# Antibody Fv changes against antibiotic biosynthesis monooxygenase

Target, antibiotic biosynthesis monooxygenase from Verrucomicrobiaceae (possibly one domain): MISLLITVEVDPTRVDEFIAYITEEAADARTKEPGCRRFEISQSIDTPNHFSLAEAYDDLEALEAHRNTPHFILFKERASNGLILNKTAILGNIIDS

Starting Fv, numbered sequentially along each chain: VH: EVQLVESGGGLVQPGGSLRLSCAASGFDIRLKAMHWVRQAPGKGLEWVASISFLFGDKSYADSVKGRFTISADTSKNTAYLQMNSLRAEDTAVYYCARDNPLNRDYWGQGTLVTVSS VL: DIQMTQSPSSLSASVGDRVTITCRASQSTNYNLAWYQQKPGKAPKLLIYSASILQSGVPSRFSGSRSGTDFTLTISSLQPEDFATYYCQQSSFNTYTFGQGTKVEIK

In silico complex, binder last:
Amino acid sequence: MISLLITVEVDPTRVDEFIAYITEEAADARTKEPGCRRFEISQSIDTPNHFSLAEAYDDLEALEAHRNTPHFILFKERASNGLILNKTAILGNIIDS
Amino acid sequence: EVQLVESGGGLVQPGGSLRLSCAASGFDIRLKAMHWVRQAPGKGLEWVASISFLFGDKSYADSVKGRFTISADTSKNTAYLQMNSLRAEDTAVYYCARDNPLNRDYWGQGTLVTVSS
Amino acid sequence: DIQMTQSPSSLSASVGDRVTITCRASQSTNYNLAWYQQKPGKAPKLLIYSASILQSGVPSRFSGSRSGTDFTLTISSLQPEDFATYYCQQSSFNTYTFGQGTKVEIK
């Protein structure tokens, strides 16, 4: 099982827009993707335009399947016009959970 | 040993299309970002396009947006650059490259694209 | 796109000289900057990443530094094999812009 930990910095004037898009995406990932094990979204307490996404998948093939879903493609399209200012990722094997 | 091998370059007329391939070996492209970088004869390096598996992102230089499409076939461990509506200023050697996340950097040998009537 | 202004466009130097090449970003790239060396007819070679981290196998005479949006590549004592063209590249905001290049030539 693999973990994908993402941080996202969002345009501070479009935070509510991002929340709407990412919560729809997360719900679709959890309900429509058999290989998606976790998709948790947190908003920073101190800096409300900063978010973390804690995702988990069965394996790299499940992550690739996630990338090809219509709901993920829709999310990427919605987020394309400067909504996301910066992001980071860590991909790992889950060794304790 | 990491290797990147570009192919698909050649002579094409303005307005034509061409698809470049970058065959990767020695690593899984799903763990990296892949890039296309071009160099016109006697000129500097110009970033063209990138694809990241981790983020599911594609990005393009302004000069190629709407005309070029980056993609990958992970089953063949290969990245592609589909070039449409080609112009004379697209004439260049096209390199594919892998990100260097942990002290390694790899580039292919380059493939020449010539856009001329 | 972030613009990278690299200077000088060319320089002449002798073996043993200290060489300094600079890049200025049009906006903050944090430490997301790399330096490449390119010789005629060859693909670029990575020298430095994350502004100041030396790539494995690159001689210690190469170093990189950052001051705000200004980045510097230094060659402490130029060697015959260092005559090449050098490029900076930023990698912020899902873009990967190169500087215009600096050609280092034998005096």
């Amino acid at each position: 099982m693999i973990s994908l930990l993402i941080t996202v910095e969002v345009d501070p004037t479009r935070v509510d827009e991002f929340i709407a898009y990412i919560t729809e995406e997360a719900a679709d990932a959890r309900t429509k993707e058999p290989g998606c094990r976790r998709f948790e979204i947190s908003q920073s307490i101190d800096t409300p335009n900063h978010f973390s996404l804690a995702e988990a998948y069965d394996d790299l093939e499940a992550l690739e399947a996630h990338r090809n879903t219509p709901h993920f493609i829709l999310f990427k399209e919605r987020a394309s016009n400067g909504l996301i200012l910066n992001k980071t990722a860590i991909l790992g094997n889950i060794i304790d959970s | 040993e990491v290797q990147l091998v570009e192919s698909g370059g050649g002579l094409v007329q303005p307005g034509g299309s061409l698809r470049l391939s970058c065959a990767a070996s020695g690593f899984d492209i799903r763990l990296k970002a892949m890039h296309w970088v071009r160099q016109a004869p006697g000129k500097g390096l110009e970033w063209v396009a990138s694809i990241s598996f981790l983020f599911g992102d594609k990005s393009y230089a302004d000069s190629v947006k709407g005309r070029f499409t980056i993609s990958a076939d992970t089953s063949k461990n290969t990245a592609y650059l589909q070039m449409n509506s080609l112009r004379a200023e697209d004439t260049a050697v096209y390199y594919c490259a892998r990100d260097n996340p942990l002290n390694r950097d790899y580039w292919g040998q380059g493939t020449l694209v010539t856009v001329s009537s | 796109d972030i613009q990278m202004t690299q200077s000088p466009s060319s320089l002449s130097a002798s073996v043993g000289d200290r060489v300094t090449i600079t890049c200025r970003a049009s906006q903050s790239t944090n430490y997301n900057l790399a330096w490449y060396q390119q010789k005629p007819g060859k693909a670029p070679k990575l020298l430095i990443y994350s502004a100041s981290i030396l790539q494995s196998g690159v001689p210690s005479r190469f170093s990189g530094s950052r001051s705000g949006t200004d980045f510097t590549l230094t060659i402490s004592s130029l060697q015959p094999e260092d005559f090449a063209t050098y490029y900076c590249q930023q990698s912020s905001f899902n873009t990967y812009t190169f500087g215009q290049g600096t050609k280092v030539e034998i005096k």

All structures and binding outcomes here come from computation, not measurement.

## Mutant 1

When heavy-chain L54I and L102N enter the starting design, predicted binding improves. In CDR-H2, I54 keeps leucine's hydrophobic contact with target L91, though its backbone hydrogen bond to target R67 is not seen here. Position 102 has no consistent contact before or after. The contacts leave the gain unexplained, and this becomes the working design.

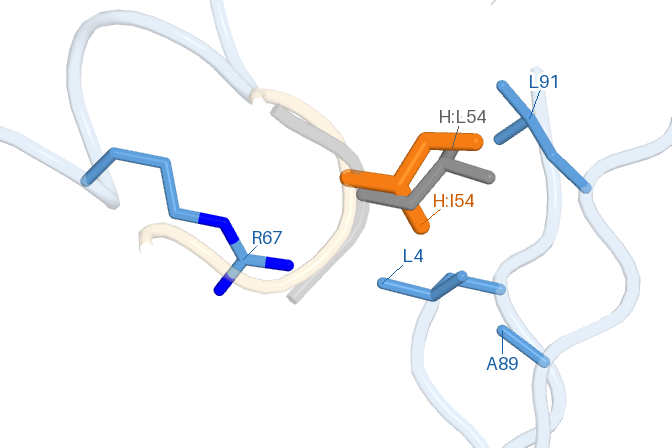
Heavy-chain L54I near target L4, R67, A89 and L91, with the old side chain gray, the new orange and the target blue. Only one of the repeated predictions is pictured each time, with dashes for its possible hydrogen bonds; the description keeps to bonds found in a majority of the models.

## Mutant 2

The mutant with heavy-chain F53W and light-chain S92Y and F93V is predicted to bind more strongly. W53 keeps a backbone hydrogen bond to target R67 and lies against helical L60, L63, E64 and R67. In CDR-L3, Y92 reaches target L85 and N86, while V93 bonds backbone to backbone with L85, which phenylalanine only grazed.

The larger rings plausibly bury more surface, offsetting lost contacts from heavy-chain L31 and T74. All three changes carry forward.

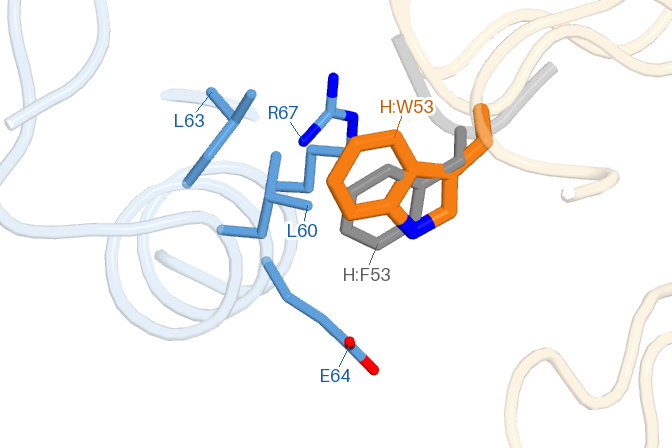
Heavy-chain F53W with target L60, L63, E64 and R67.

## Mutant 3

With heavy-chain W53K and F55W, predicted binding comes out far weaker than for the working design. The complex cannot be placed reliably. Lysine removes the broad ring from the target helix, and tryptophan may fit poorly where F55 met target I6, K87, T88 and A89. Both are discarded.

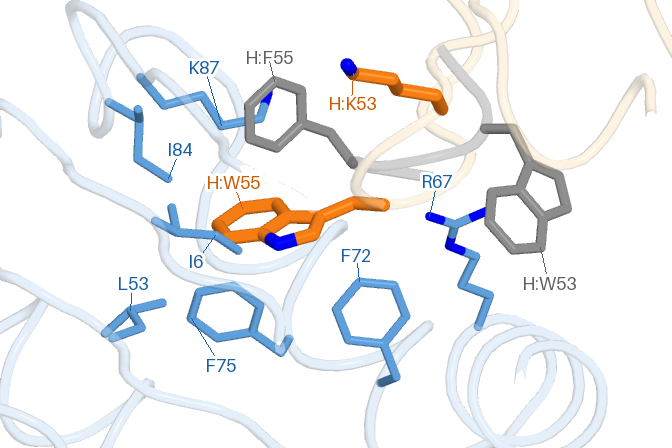
Heavy-chain F55W and W53K with target I6, R67, F72, F75 and K87.

## Mutant 4

Given heavy-chain I54T and F55V, modelled binding drops sharply. No dependable arrangement emerges. Both replacements are smaller and threonine is more polar, so the loop probably covers the target's strands less well. The working design stands.

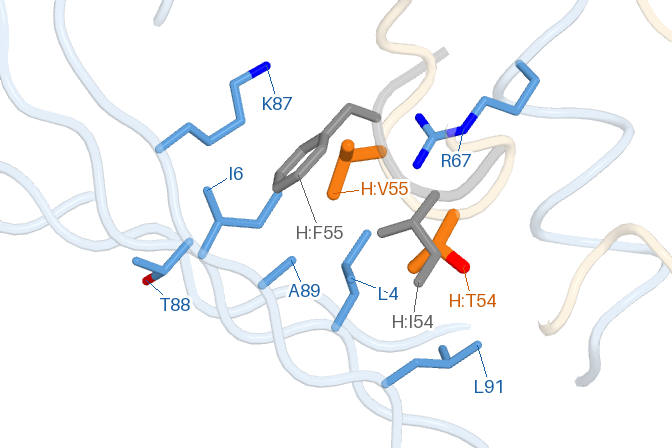
Heavy-chain F55V and I54T with target L4, I6, K87, A89 and L91.

## Mutant 5

Heavy-chain F55E with G56I shows a large loss in predicted affinity. The binding geometry is uncertain. Glutamate puts a charge where the ring met target I6 and A89, and branched isoleucine may strain the loop where glycine skimmed target R67 and K76. Neither is kept.

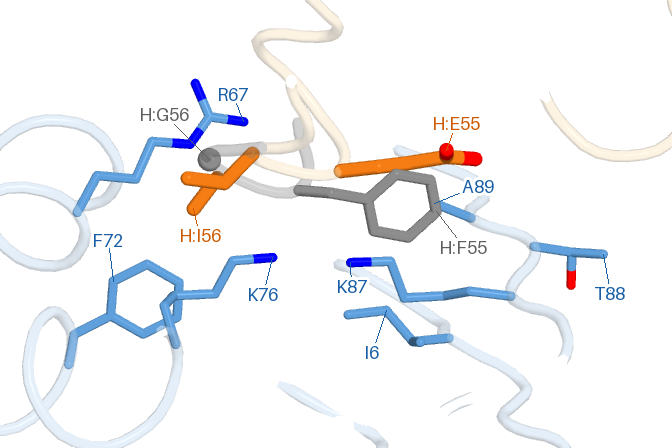
Heavy-chain F55E and G56I with target I6, R67, K76 and A89.

## Mutant 6

When heavy-chain D57W and light-chain Y92F are introduced, predicted binding declines steeply. The model settles on no clear complex. Tryptophan cannot form the salt bridges D57 made with target K76 and K87. That seems more costly than losing the Y92 hydroxyl, but the effects are not separated. Both changes are dropped.

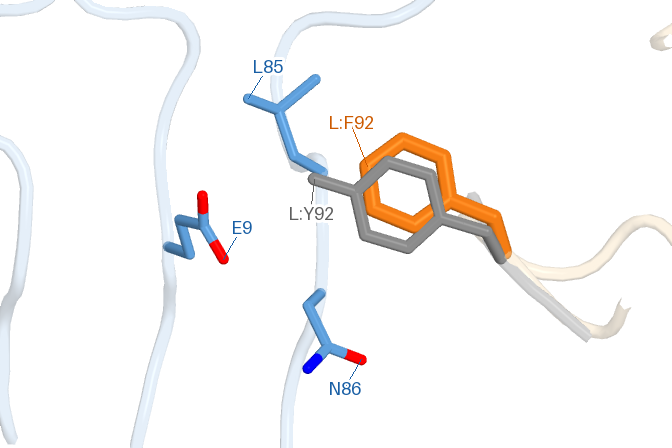
Light-chain Y92F, overlaid on the earlier design's pose, with target E9, L85 and N86.

## Mutant 7

The mutant with heavy-chain D57G and light-chain V93I is expected to bind far less strongly. Its placement is unresolved. Glycine removes the charge facing target K76 and K87, while isoleucine adds bulk beside the backbone bond to target L85. Either could contribute, and the working design stays.

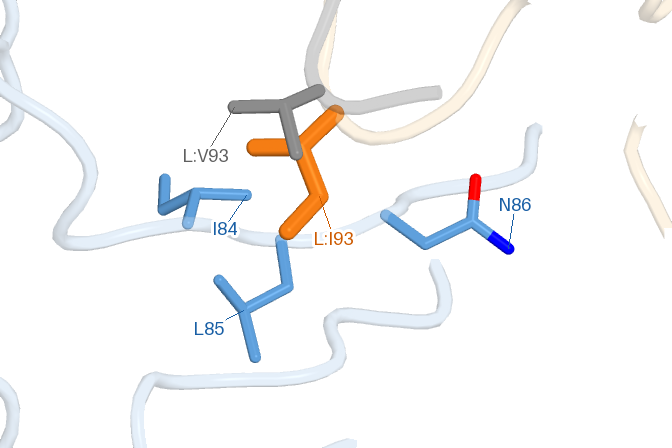
Light-chain V93I, overlaid on the earlier design's pose, with target I84, L85 and N86.

## Mutant 8

With heavy-chain F55G and D57E, computed binding comes out much weaker. No trustworthy complex forms in the model. Glutamate preserves the negative charge near the target lysines, so suspicion falls on glycine, which strips away the ring against target I6 and A89. The pair is set aside.

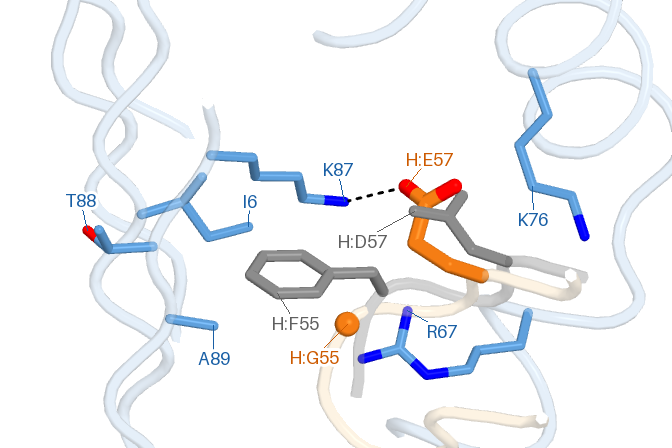
Heavy-chain F55G and D57E with target I6, K76, K87 and A89.

## Mutant 9

Given heavy-chain D57Q and light-chain N32S, predicted binding falls heavily. The new contacts cannot be read reliably. N32, in CDR-L1, only brushed target N86, so the likelier cause is neutral glutamine, which cannot form salt bridges with target K76 and K87. Neither change is retained.

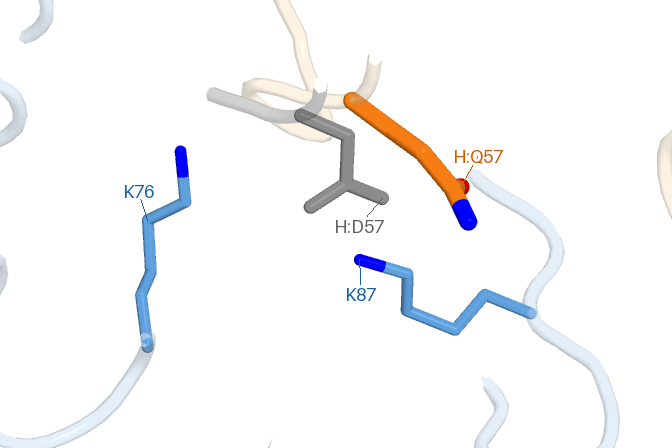
Heavy-chain D57Q with target K76 and K87.

## Mutant 10

Heavy-chain G56N with light-chain V93G shows a gain in predicted affinity. Where glycine made slight contact, N56 rests against target R67 and hydrogen-bonds to its backbone, while its own backbone bonds to target K76. G93 trades valine's L85 contacts for a backbone bond to target N86.

An amide may suit position 56 because it can pair with exposed backbone at the helix. Both changes join the working design.

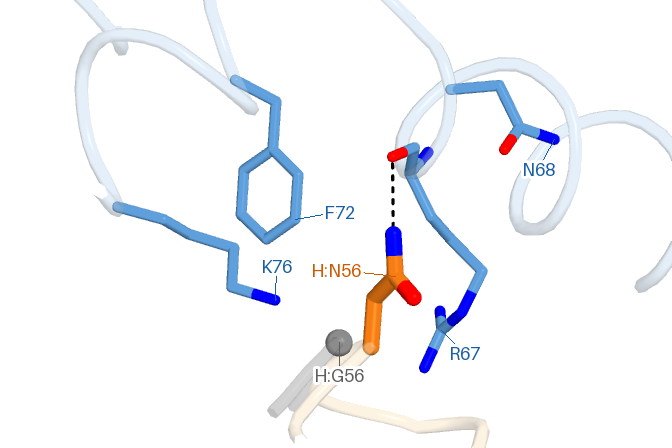
Heavy-chain G56N with target R67, N68, F72 and K76.

## Mutant 11

When heavy-chain L31Y and F55E are introduced, predicted binding declines greatly. Y31, in CDR-H1, meets target L91 more fully than leucine did. E55 still reaches target K87 and A89 but leaves I6 and T88.

Heavy-chain N56 gains target F72 yet loses its bond to the R67 backbone. Heavy-chain I54 loses target L4, and light-chain Y92 loses L85. Removing the F55 ring may loosen the wider interface, and the mutant is dropped.

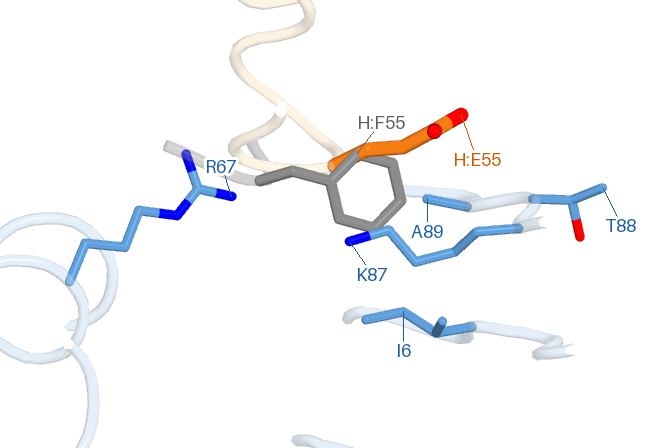
Heavy-chain F55E with target I6, K87, T88 and A89.

## Mutant 12

The mutant with heavy-chain F55R and D57P and light-chain G93Y is predicted to bind much less strongly. Its docking is indeterminate. Arginine brings positive charge near target K87 just as proline removes the acid that paired with K76 and K87. Tyrosine may also crowd target N86. None carries forward.

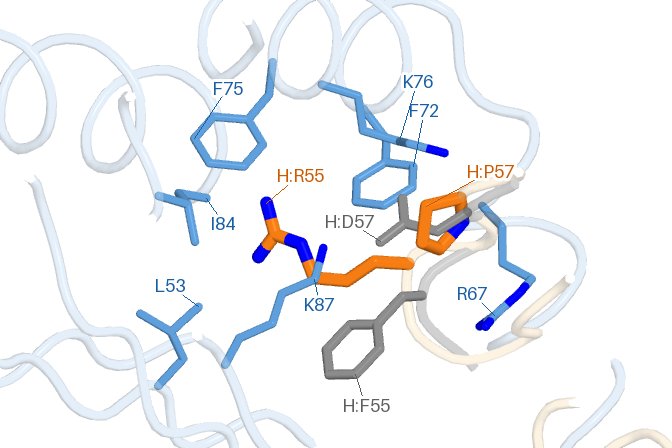
Heavy-chain F55R and D57P, overlaid on the earlier design's pose, with target R67, F72, K76 and K87.

## Mutant 13

With heavy-chain F55W and light-chain G93S, predicted binding comes out far weaker. W55 keeps target I6 and K87 but loses T88 and A89, and S93 lacks glycine's bond to target N86. An aromatic ring alone may not be enough at 55, although serine could share the blame. The working design is unchanged.

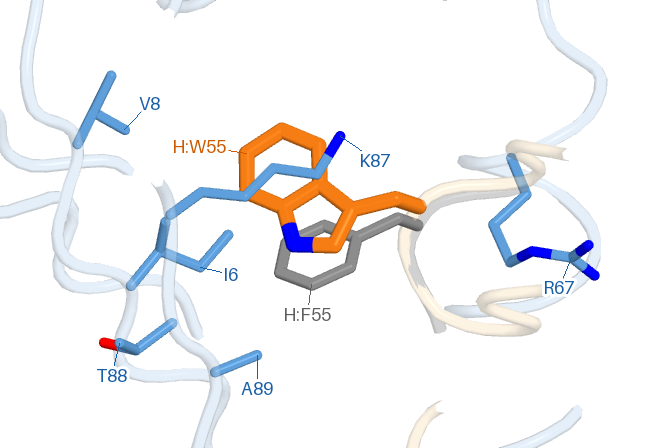
Heavy-chain F55W with target I6, V8, K87, T88 and A89.

## Mutant 14

Given heavy-chain L31A and D57E, modelled binding rises. A31 sits against target L91, which leucine hardly reached. E57 keeps the salt bridge to target K87 but not K76. Heavy-chain I54 shifts from target L91 to A89, and light-chain N32 gains a hydrogen bond to N86.

The smaller alanine may let the binder settle closer. Glutamate is evidently tolerated, which points to F55G as the problem in mutant 8. Both changes are kept.

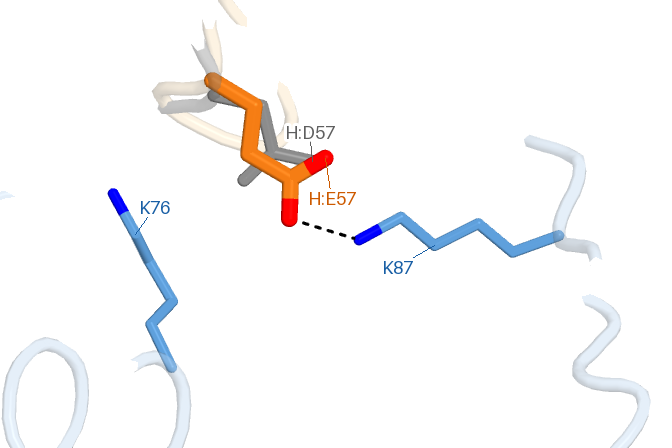
Heavy-chain D57E with target K76 and K87.

## Mutant 15

Heavy-chain W53S with F55M shows a large loss in predicted affinity. No well-defined complex results. Serine is too short to cover target L63, E64 and R67 as W53 did, and flexible methionine may replace the flat F55 ring poorly. Both are rejected.

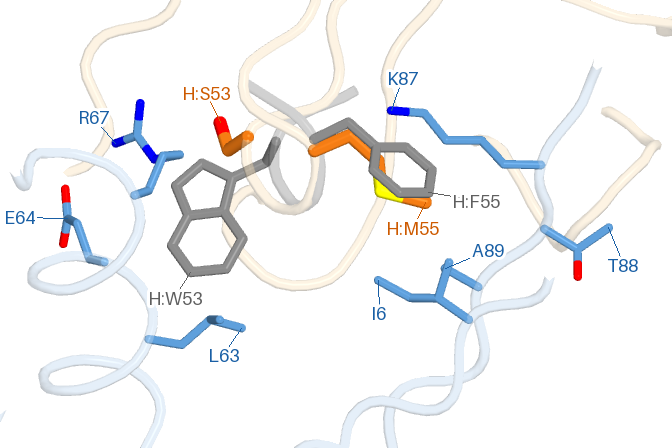
Heavy-chain F55M and W53S with target I6, L63, E64, R67 and A89.

## Mutant 16

When heavy-chain W53S and F55D are introduced, predicted binding declines sharply. S53 retains only the backbone bond to target R67. D55 leaves target I6, T88 and A89, contacts F72 and K76, and forms a salt bridge with K87.

Heavy-chain D28 and R30 pick up contacts, while I54 loses target L4 and N56 loses bonds to R67 and K76. The new salt bridge apparently cannot make up for the missing rings, so the working design stands.

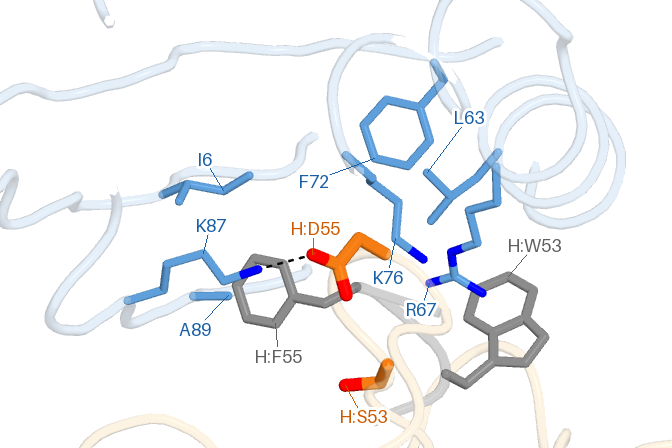
Heavy-chain F55D and W53S with target I6, L63, R67, F72, K76 and K87.

## Mutant 17

The mutant with heavy-chain P101Q and R104L is predicted to bind more strongly. In CDR-H3, Q101 hydrogen-bonds to the backbone of target A89, which proline only skimmed. Position 104 makes no lasting contact either way, and heavy-chain R30 loses target L60. The amide's bond to the strand is a plausible source of the gain, though it is not isolated. Both changes are kept.

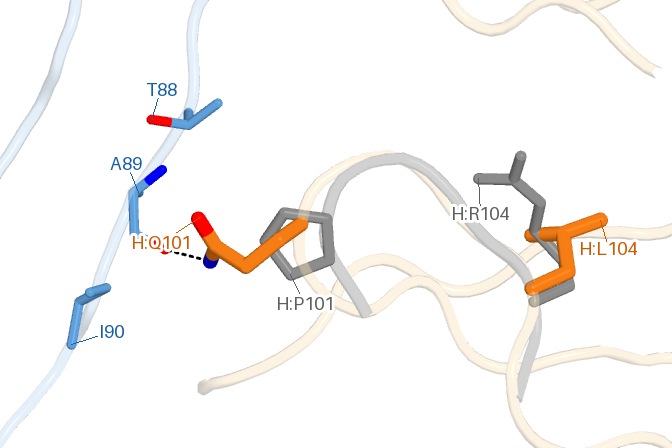
Heavy-chain P101Q and R104L with target T88, A89 and I90.

## What the predictions favor

Mutant 17 is the best design overall, predicted to bind far more strongly than the start, with a confidently modelled interface.

Final sequence: VH: EVQLVESGGGLVQPGGSLRLSCAASGFDIRAKAMHWVRQAPGKGLEWVASISWIFNEKSYADSVKGRFTISADTSKNTAYLQMNSLRAEDTAVYYCARDNQNNLDYWGQGTLVTVSS VL: DIQMTQSPSSLSASVGDRVTITCRASQSTNYNLAWYQQKPGKAPKLLIYSASILQSGVPSRFSGSRSGTDFTLTISSLQPEDFATYYCQQSYGNTYTFGQGTKVEIK

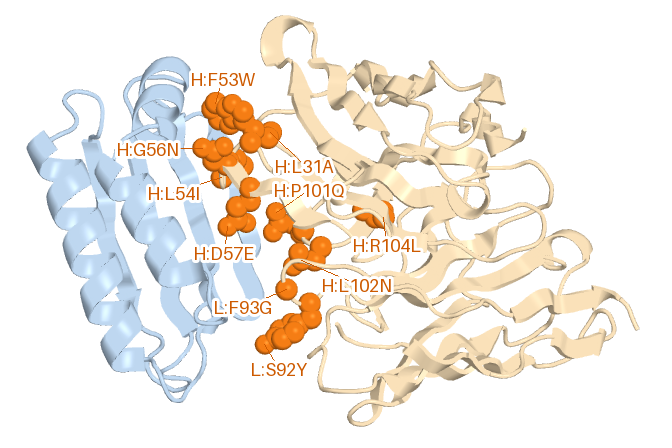
The final complex, with the target pale blue, the binder pale orange and side chains that differ from the start as orange spheres.

The predictions favor a CDR-H2 that spans the target's helix and strands. On the heavy chain, that means a large aromatic at 53 against target L60, L63, E64 and R67, a hydrophobic residue at 54 against L4 and A89, and phenylalanine at 55 against I6, K87 and A89. An amide at 56 bonds to target R67, and an acid at 57 pairs with K87.

Around this core, the favored design has heavy-chain A31 against target L91 and Q101 bonding to the A89 backbone. Light-chain Y92 meets target E9, L85 and N86, while G93 bonds through its backbone to L85 and N86, and N32 also bonds to N86.

The predictions argue against replacing heavy-chain F55, putting lysine or serine at 53, or removing the negative charge at 57. Every such mutant fares far worse, though each carries other changes too, so these preferences remain inferences.